Scientist: The target is DecR, a DNA-binding transcriptional activator from Deinococci: MDETDRKLLGLLQQNAHTSRAELAQAVGLSPAGVHKRLHKLHTEGYIRRTVGILDRGKLGLDLLCFLKLTFKDNLEAANLPALRRAVEGLPEVLECYTLTGSDDALLKVAVRDHVALRDFLRRFSESQQVVGRVETCIVLEEFKEGTAFPL

The starting nanobody, numbered sequentially along its chain, is: QVQLVESGGGLVQAGGSLRLSCAASRRLSYLLLMAWFRQAPGKEREFVAKILGYNDRTTYGDSVKGRFTISRDKGKNTVYLQMDSLKPEDTAVYYCAAIGLTFDFDGDPGYDYWGQGTQVTVSS

Here is the predicted structure of the unmutated complex.
Amino acid sequence: MDETDRKLLGLLQQNAHTSRAELAQAVGLSPAGVHKRLHKLHTEGYIRRTVGILDRGKLGLDLLCFLKLTFKDNLEAANLPALRRAVEGLPEVLECYTLTGSDDALLKVAVRDHVALRDFLRRFSESQQVVGRVETCIVLEEFKEGTAFPL
Amino acid sequence: QVQLVESGGGLVQAGGSLRLSCAASRRLSYLLLMAWFRQAPGKEREFVAKILGYNDRTTYGDSVKGRFTISRDKGKNTVYLQMDSLKPEDTAVYYCAAIGLTFDFDGDPGYDYWGQGTQVTVSS
């Protein structure tokens, strides 16, 4: 990946709808040259997918939470495949990670309100036996959200 | 661990007003919600009002809508229940309750913390 590829990725991370003509002007290539580079970046997996970023508030998902998870057993004994299957079946879960430190895992969850949160927690509890306790951290204010990596 | 302490109960004439307080040992932002319940002799415990810890939205039981107001003091860990236009039917022990942000999957559902209760008596 060269400096031209880095510039293209940078522009696309800011706006995936940046036209081939605009990209070509920015990097000093023909539109065909940009096309070939974008195809290579896609096939080599630098660009994994393209998605729309939605406005959570307009969808009525007023409650954004980080849930700190404590497993019933230690991390090495935990049935992580079961946890993975459970979170994959729960559309409210946006992100799920196992962590170093005092918590075993972390979920990012979006729901409509506190009633939906309690319903989600009940369904999550029923869907797996890995997690014993959840500490809910409700997001009060969002200062920064993004998907762009520094290049 | 959260401790809840109610105060402000007493005897009042019908049509009168009373203000209950519930002091929490933690800031309300450490709780999902706080609520008031009441229980008259021989009756089931009845939901009165609740206030959410994260956005202060309130909900009321049908029997108290328009007469009771739940609020909080953001500078203190205290929730209030202002009771206006009191009726003899409002006579009960009033309980403060809360749901925390920690959820134990092996624990019982419902409210995590309860106060000791405060008696409200409304005379004819």
């Amino acid at each position: 990946m060269d400096e031209t590829d880095r510039k293209l990725l940078g522009l696309l991370q800011q706006n995936a709808h940046t036209s081939r003509a605009e990209l070509a002007q920015a990097v000093g290539l023909s539109p065909a040259g940009v096309h070939k580079r974008l195809h290579k970046l896609h096939t080599e997996g630098y660009i994994r997918r393209t998605v729309g970023i939605l406005d959570r508030g307009k969808l009525g998902l007023d409650l954004l939470c980080f849930l700190k998870l404590t497993f019933k057993d230690n991390l090495e004994a935990a049935n992580l495949p079961a946890l993975r299957r459970a979170v994959e079946g729960l559309p409210e879960v946006l992100e799920c990670y196992t962590l170093t430190g005092s918590d075993d895992a972390l979920l990012k969850v979006a729901v409509r309100d506190h009633v939906a949160l309690r319903d989600f927690l009940r369904r999550f509890s029923e869907s797996q036996q890995v997690v014993g306790r959840v500490e809910t951290c409700i997001v009060l204010e969002e200062f920064k959200e993004g998907t762009a990596f520094p290049l | 661990q959260v401790q809840l302490v109610e105060s402000g109960g007493g005897l009042v004439q019908a049509g009168g007003s009373l203000r209950l307080s519930c002091a929490a040992s933690r800031r309300l932002s450490y709780l999902l919600l706080m609520a008031w319940f009441r229980q008259a002799p021989g009756k089931e415990r009845e939901f009165v009002a609740k206030i959410l810890g994260y956005n202060d939205r309130t909900t009321y039981g049908d029997s108290v809508k328009g007469r009771f107001t739940i609020s909080r003091d953001k500078g203190k860990n205290t929730v209030y229940l202002q009771m206006d236009s009191l009726k003899p039917e409002d006579t009960a022990v009033y309980y403060c309750a809360a749901i925390g942000l920690t959820f134990d999957f092996d624990g019982d559902p419902g409210y995590d913390y309860w106060g000791q209760g405060t008696q409200v008596t409304v005379s004819s």

Colleague: All structures and changes in binding here are predictions, not measurements.

Scientist: What does K50S, in CDR2, do?

Colleague: Lys50 has no reliable contacts, since the starting design has no dependable placement on DecR. Predicted affinity is about the same, and the placement stays uncertain.

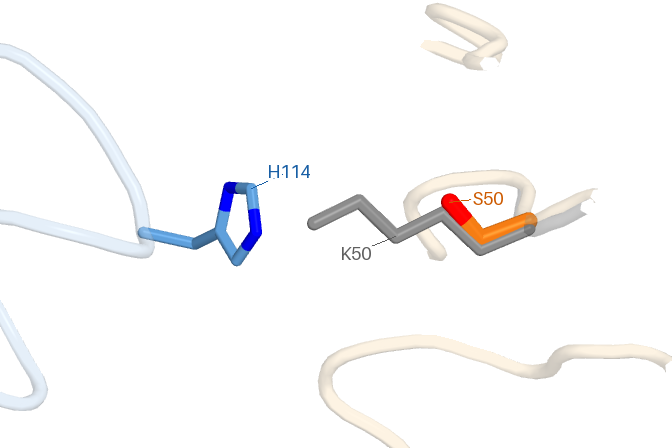
Close-up of K50S with target His114, showing the old side chain in gray, the new in orange and the target in blue. In every panel, a dashed line is a polar contact in that particular model; some don't hold up in repeat predictions, and the text doesn't count them.

Scientist: And F103I, in CDR3?

Colleague: Phe103 has no established partner either. The predicted effect is neutral, so the working design stays, although Ile103 does form a backbone hydrogen bond with target Val134.

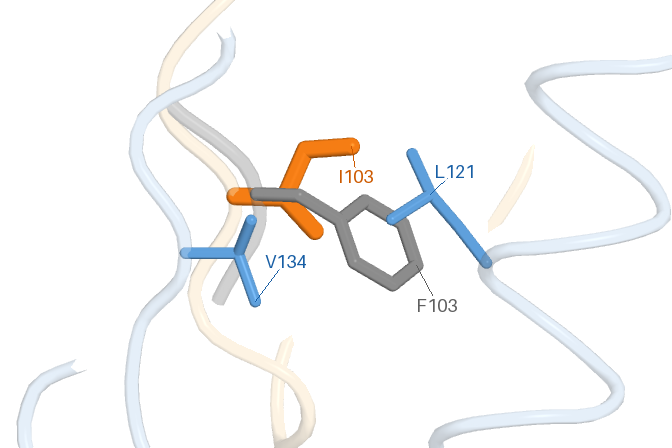
F103I with target Leu121 and Val134.

Scientist: What about L52W in CDR2 with G110S in CDR3?

Colleague: Neither original residue has known contacts. Predicted affinity decreases, and with no credible complex, the structure offers no explanation.

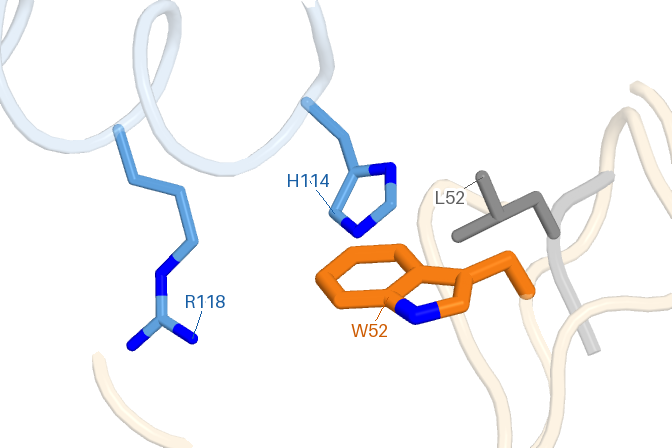
L52W with target His114 and Arg118.

Scientist: How does P109L, in CDR3, fare?

Colleague: Pro109 likewise has no defined contacts. The predicted effect is positive, and this becomes the working design. The nanobody now takes a definite position, with Leu109 lying against target Arg122 and its backbone hydrogen-bonding to target Arg118. Replacing proline may free the loop to fit this helix.

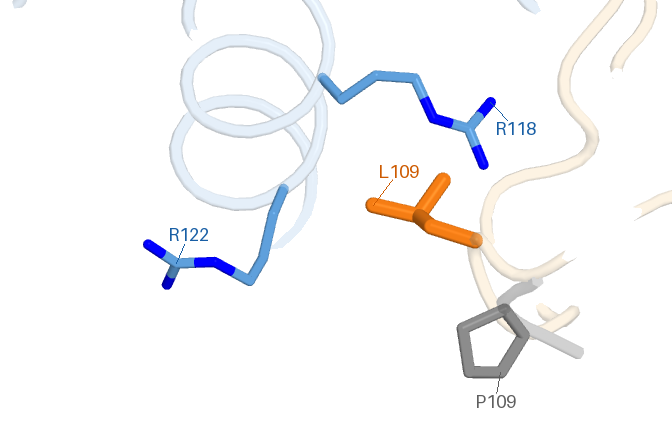
P109L with target Arg118 and Arg122.

Scientist: Suppose F105L and L109E come together?

Colleague: Leu109 has those arginine contacts. Phe105 nestles among target Phe124, Ser125, Val131, Gly132 and Val134, and bonds backbone to backbone with Gly132. Predicted affinity decreases sharply, and the placement becomes unreliable. Glutamate might seem suited to arginines, but their long hydrocarbon stems may prefer a nonpolar neighbor. This trial cannot separate the two mutations.

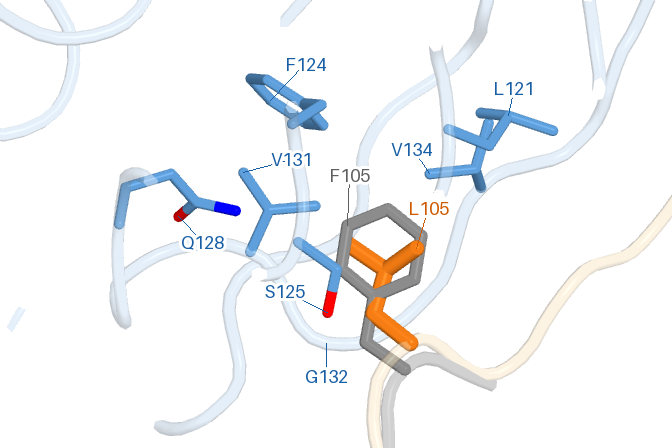
F105L with target Phe124, Ser125, Val131, Gly132 and Val134.

Scientist: And T102W with L109D?

Colleague: Thr102, in CDR3, touches target Arg133, while Leu109 meets Arg118 and Arg122. The predicted effect is strongly negative, again with no trustworthy complex. Acid at 109 is the common thread, though tryptophan's bulk could also be responsible.

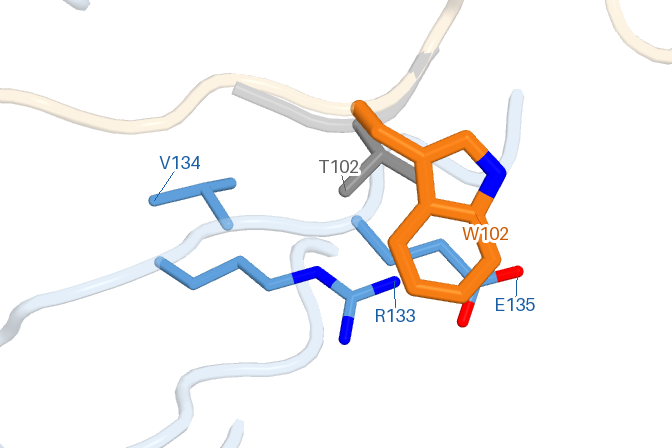
T102W with target Arg133, Val134 and Glu135.

Scientist: What happens with F103S?

Colleague: Phe103 now rests on target Leu121 and pairs its backbone with Val134. Predicted affinity is essentially unchanged, and the mutation is not kept. Serine loses Leu121 but retains the hydrogen bond, while binder Leu101 gains target Ile138. The backbone may matter more here than the ring.

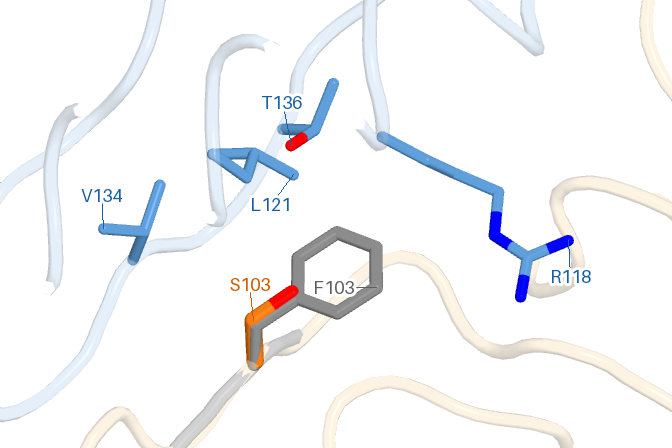
F103S with target Leu121 and Val134.

Scientist: How about T102V with F103Y?

Colleague: Thr102 contacts target Arg133, and Phe103 contacts Leu121 and Val134. Predicted affinity increases, and both enter the working design. Val102 reaches target Glu135 as well as Arg133, and Tyr103 keeps the old contacts, though binder Ile99 leaves target Arg118. Valine favors an extended backbone, which may suit pairing with the target's strand, but either mutation could account for the gain.

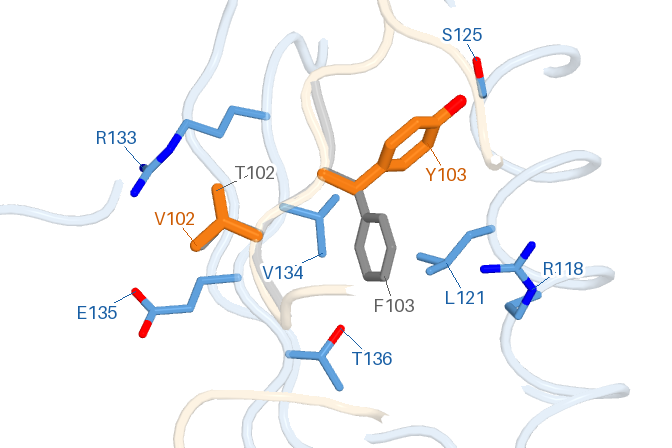
T102V and F103Y with target Leu121, Arg133, Val134 and Glu135.

Scientist: What do K50F, G53I and F105L do together?

Colleague: In CDR2, Lys50 hydrogen-bonds to target His114 and Gly53 has no lasting contact. Phe105 occupies the patch around target Val131. The predicted effect is positive, so all three carry forward. Phe50 lies against His114, Ile53 makes no steady contact, and Leu105 keeps the patch except Phe124. Nonpolar contact with histidine may help, though credit cannot be assigned. Leucine at 105 is evidently tolerated, which points toward L109E in the earlier pair.

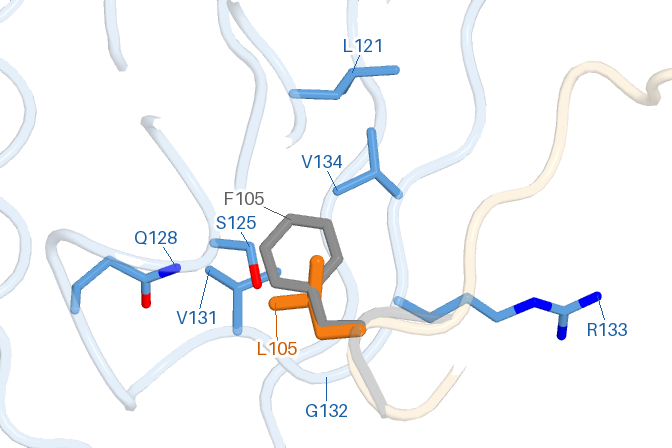
F105L with target Ser125, Val131, Gly132 and Val134.

Scientist: And L101M, in CDR3?

Colleague: Leu101 touches target Thr136 and pairs with its backbone. Predicted affinity decreases. Methionine keeps both interactions and adds target Ile138, but binder Asp104 loses its salt bridge to target Arg133. That loss may outweigh the added contact.

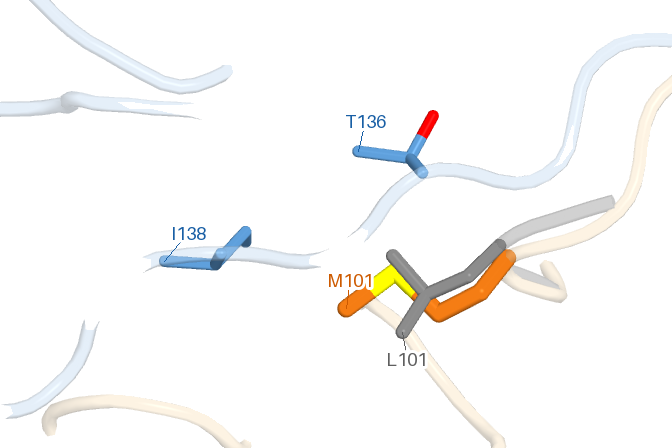
L101M with target Thr136 and Ile138.

Scientist: What about L32H with L109F?

Colleague: Leu32, in CDR1, touches target His114 and Arg118. Leu109 leans on Arg118 and Arg122, with its backbone bond to Arg118. The predicted effect is negative. His32 retains only His114, while Phe109 keeps the bond but shifts its side chain to target Leu121 and Arg122. Contacts at target Thr136 rearrange, and binder Asp104 loses its salt bridge. Poorer coverage of Arg118, from either mutation, may contribute.

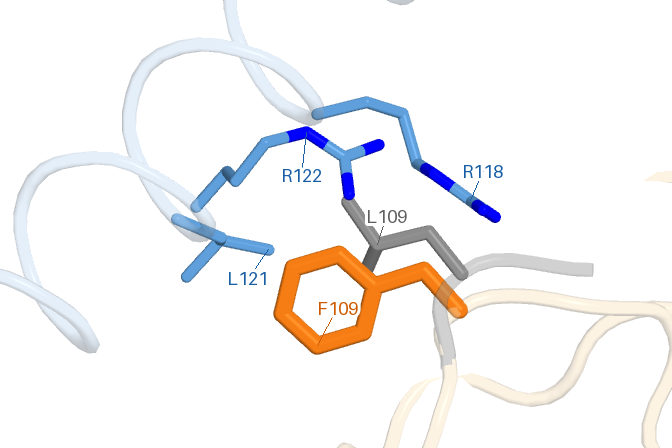
L109F with target Arg118, Leu121 and Arg122.

Scientist: How do L52N and L105F fare?

Colleague: Leu52 sits against target His114, and Leu105 in the Val131 patch. Together the mutations decrease predicted affinity. Asn52 hydrogen-bonds to His114, binder Leu33 also reaches it, and Phe105 regains target Phe124. Those gains do not explain the outcome, although a polar group at 52 could cost more to strip of water than its bond repays.

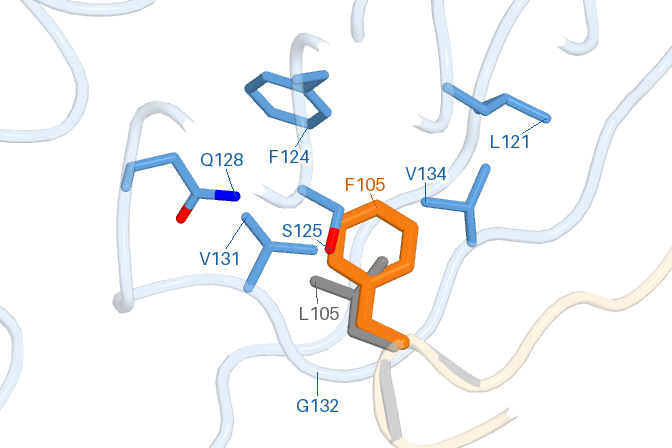
L105F with target Phe124, Ser125, Val131 and Val134.

Scientist: What if L109P restores the proline?

Colleague: Leu109 still engages target Arg118 and Arg122. The predicted effect is negative. Proline holds no steady contact, and binder Asp104 loses target Arg133. As a lone mutation, this supports leucine's value, probably for both its reach and its less constrained backbone.

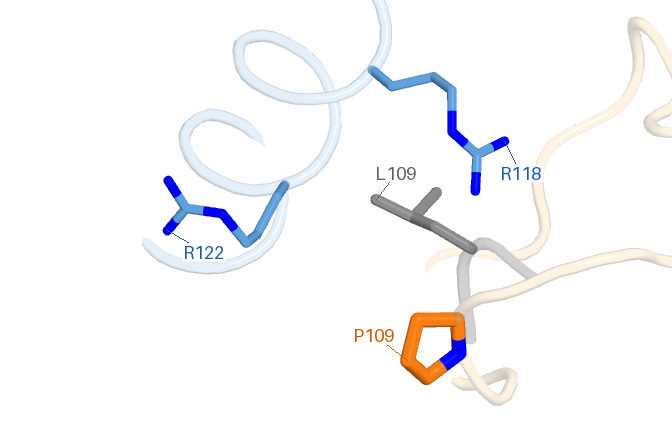
L109P with target Arg118 and Arg122.

Scientist: And D106G, in CDR3?

Colleague: Asp106 has no consistent partner on DecR. Predicted affinity increases, and glycine joins the working design. Its backbone hydrogen-bonds to target Ser125, although binder Leu32 loses target Arg118. Glycine's flexibility plausibly lets the loop settle closer to the helix.

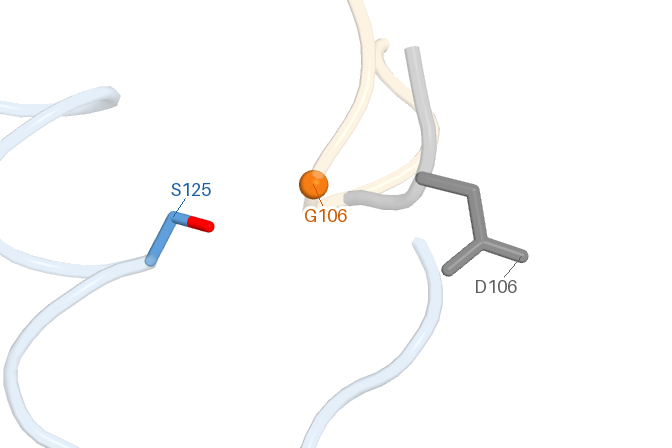
D106G with target Ser125.

Scientist: What comes of reverting with F50K, V102T and G106D?

Colleague: On the target, Phe50 touches His114, Val102 touches Arg133 and Glu135, and Gly106 bonds to Ser125. There is a large decrease in predicted affinity. Lys50 hydrogen-bonds to His114, Thr102 loses Glu135, and Asp106 forms a salt bridge with target Lys72. Binder Leu105 loses Arg133, while Leu101, Leu105 and Gly110 gain other contacts. The new polar bonds apparently cannot replace the earlier fit, though only position 106 has been tested alone.

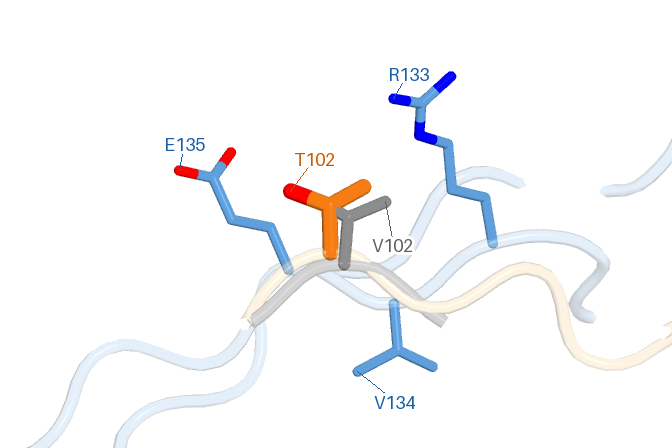
V102T with target Arg133, Val134 and Glu135.

Scientist: What does L105Y do?

Colleague: Leu105 now contacts target Phe124, Ser125, Val131, Gly132, Arg133 and Val134. The predicted effect is negative. Tyrosine keeps the Gly132 backbone bond but loses Phe124 and Arg133. Binder Tyr103 also leaves target Leu121, though Leu32 regains Arg118. The longer, polar-tipped ring probably fits this largely nonpolar patch less well.

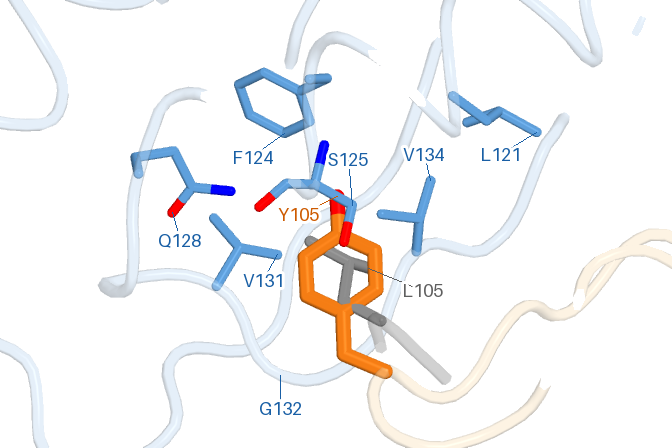
L105Y with target Phe124, Ser125, Val131, Gly132 and Val134.

Scientist: And L52F, V102I and L105Q together?

Colleague: Leu52 meets target His114, Val102 meets Arg133 and Glu135, and Leu105 fills its patch. Predicted affinity decreases greatly, and no reliable placement remains. Polar glutamine in that patch is a plausible cause, but so is added bulk at 52 or 102.

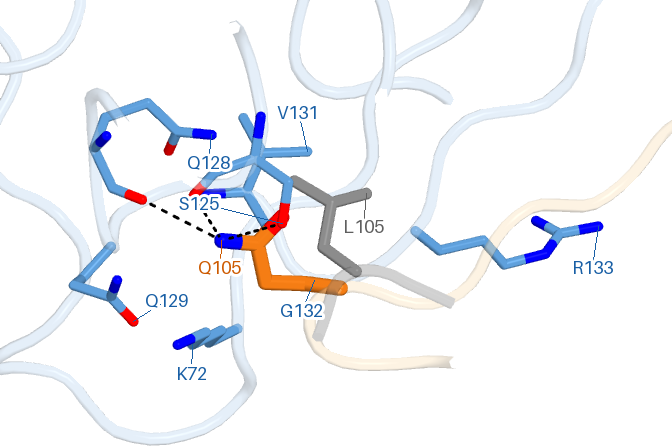
L105Q with target Ser125, Val131, Gly132 and Arg133.

Scientist: What about L32F with D104R?

Colleague: Leu32 touches target His114, and Asp104 forms the salt bridge with target Arg133. The predicted effect is strongly negative. Phe32 spreads across His114, Leu117, Arg118 and Ile138, but Arg104 only grazes Gly132 and Arg133, and binder Leu101 loses side-chain contact with target Thr136. Turning charge attraction into repulsion is the likeliest cause, though it is not tested alone.

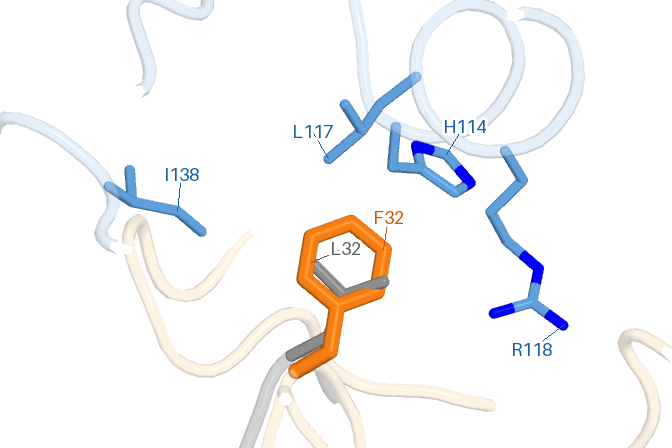
L32F with target His114, Leu117, Arg118 and Ile138.

Scientist: Which design is best overall?

Colleague: The one carrying K50F, G53I, T102V, F103Y, F105L, D106G and P109L. Its predicted affinity is far above the start's, and its interface is confidently modelled. Its sequence is: QVQLVESGGGLVQAGGSLRLSCAASRRLSYLLLMAWFRQAPGKEREFVAFILIYNDRTTYGDSVKGRFTISRDKGKNTVYLQMDSLKPEDTAVYYCAAIGLVYDLGGDLGYDYWGQGTQVTVSS

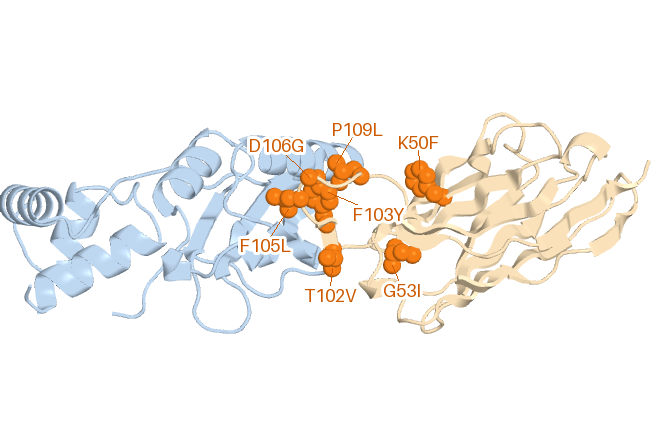
The final complex, with the target pale blue, the binder pale orange and side chains that differ from the start as orange spheres.

Scientist: So what does this target want from a binder?

Colleague: The predictions favor a CDR3 that runs along DecR's strand, with the backbones of binder 101, 103 and 105 bonded to target Thr136, Val134 and Gly132. Along it they favor leucine at 101, valine at 102, aspartate at 104 facing Arg133, and leucine at 105 in the nonpolar patch. Position 103 seems more tolerant. Against the target's helix, they favor glycine at 106 beside Ser125 and leucine at 109 across Arg118 and Arg122. Nonpolar binder residues Leu32, Phe50 and Leu52 surround target His114, while Tyr54 covers target Leu63 and Ile138.

They argue against proline at 109, methionine at 101 and tyrosine at 105. From combined mutations, and so less certainly, they also disfavor acids at 109, arginine at 104 and glutamine at 105. Extra contacts alone do not ensure higher predicted affinity, especially when the salt bridge to Arg133 is lost.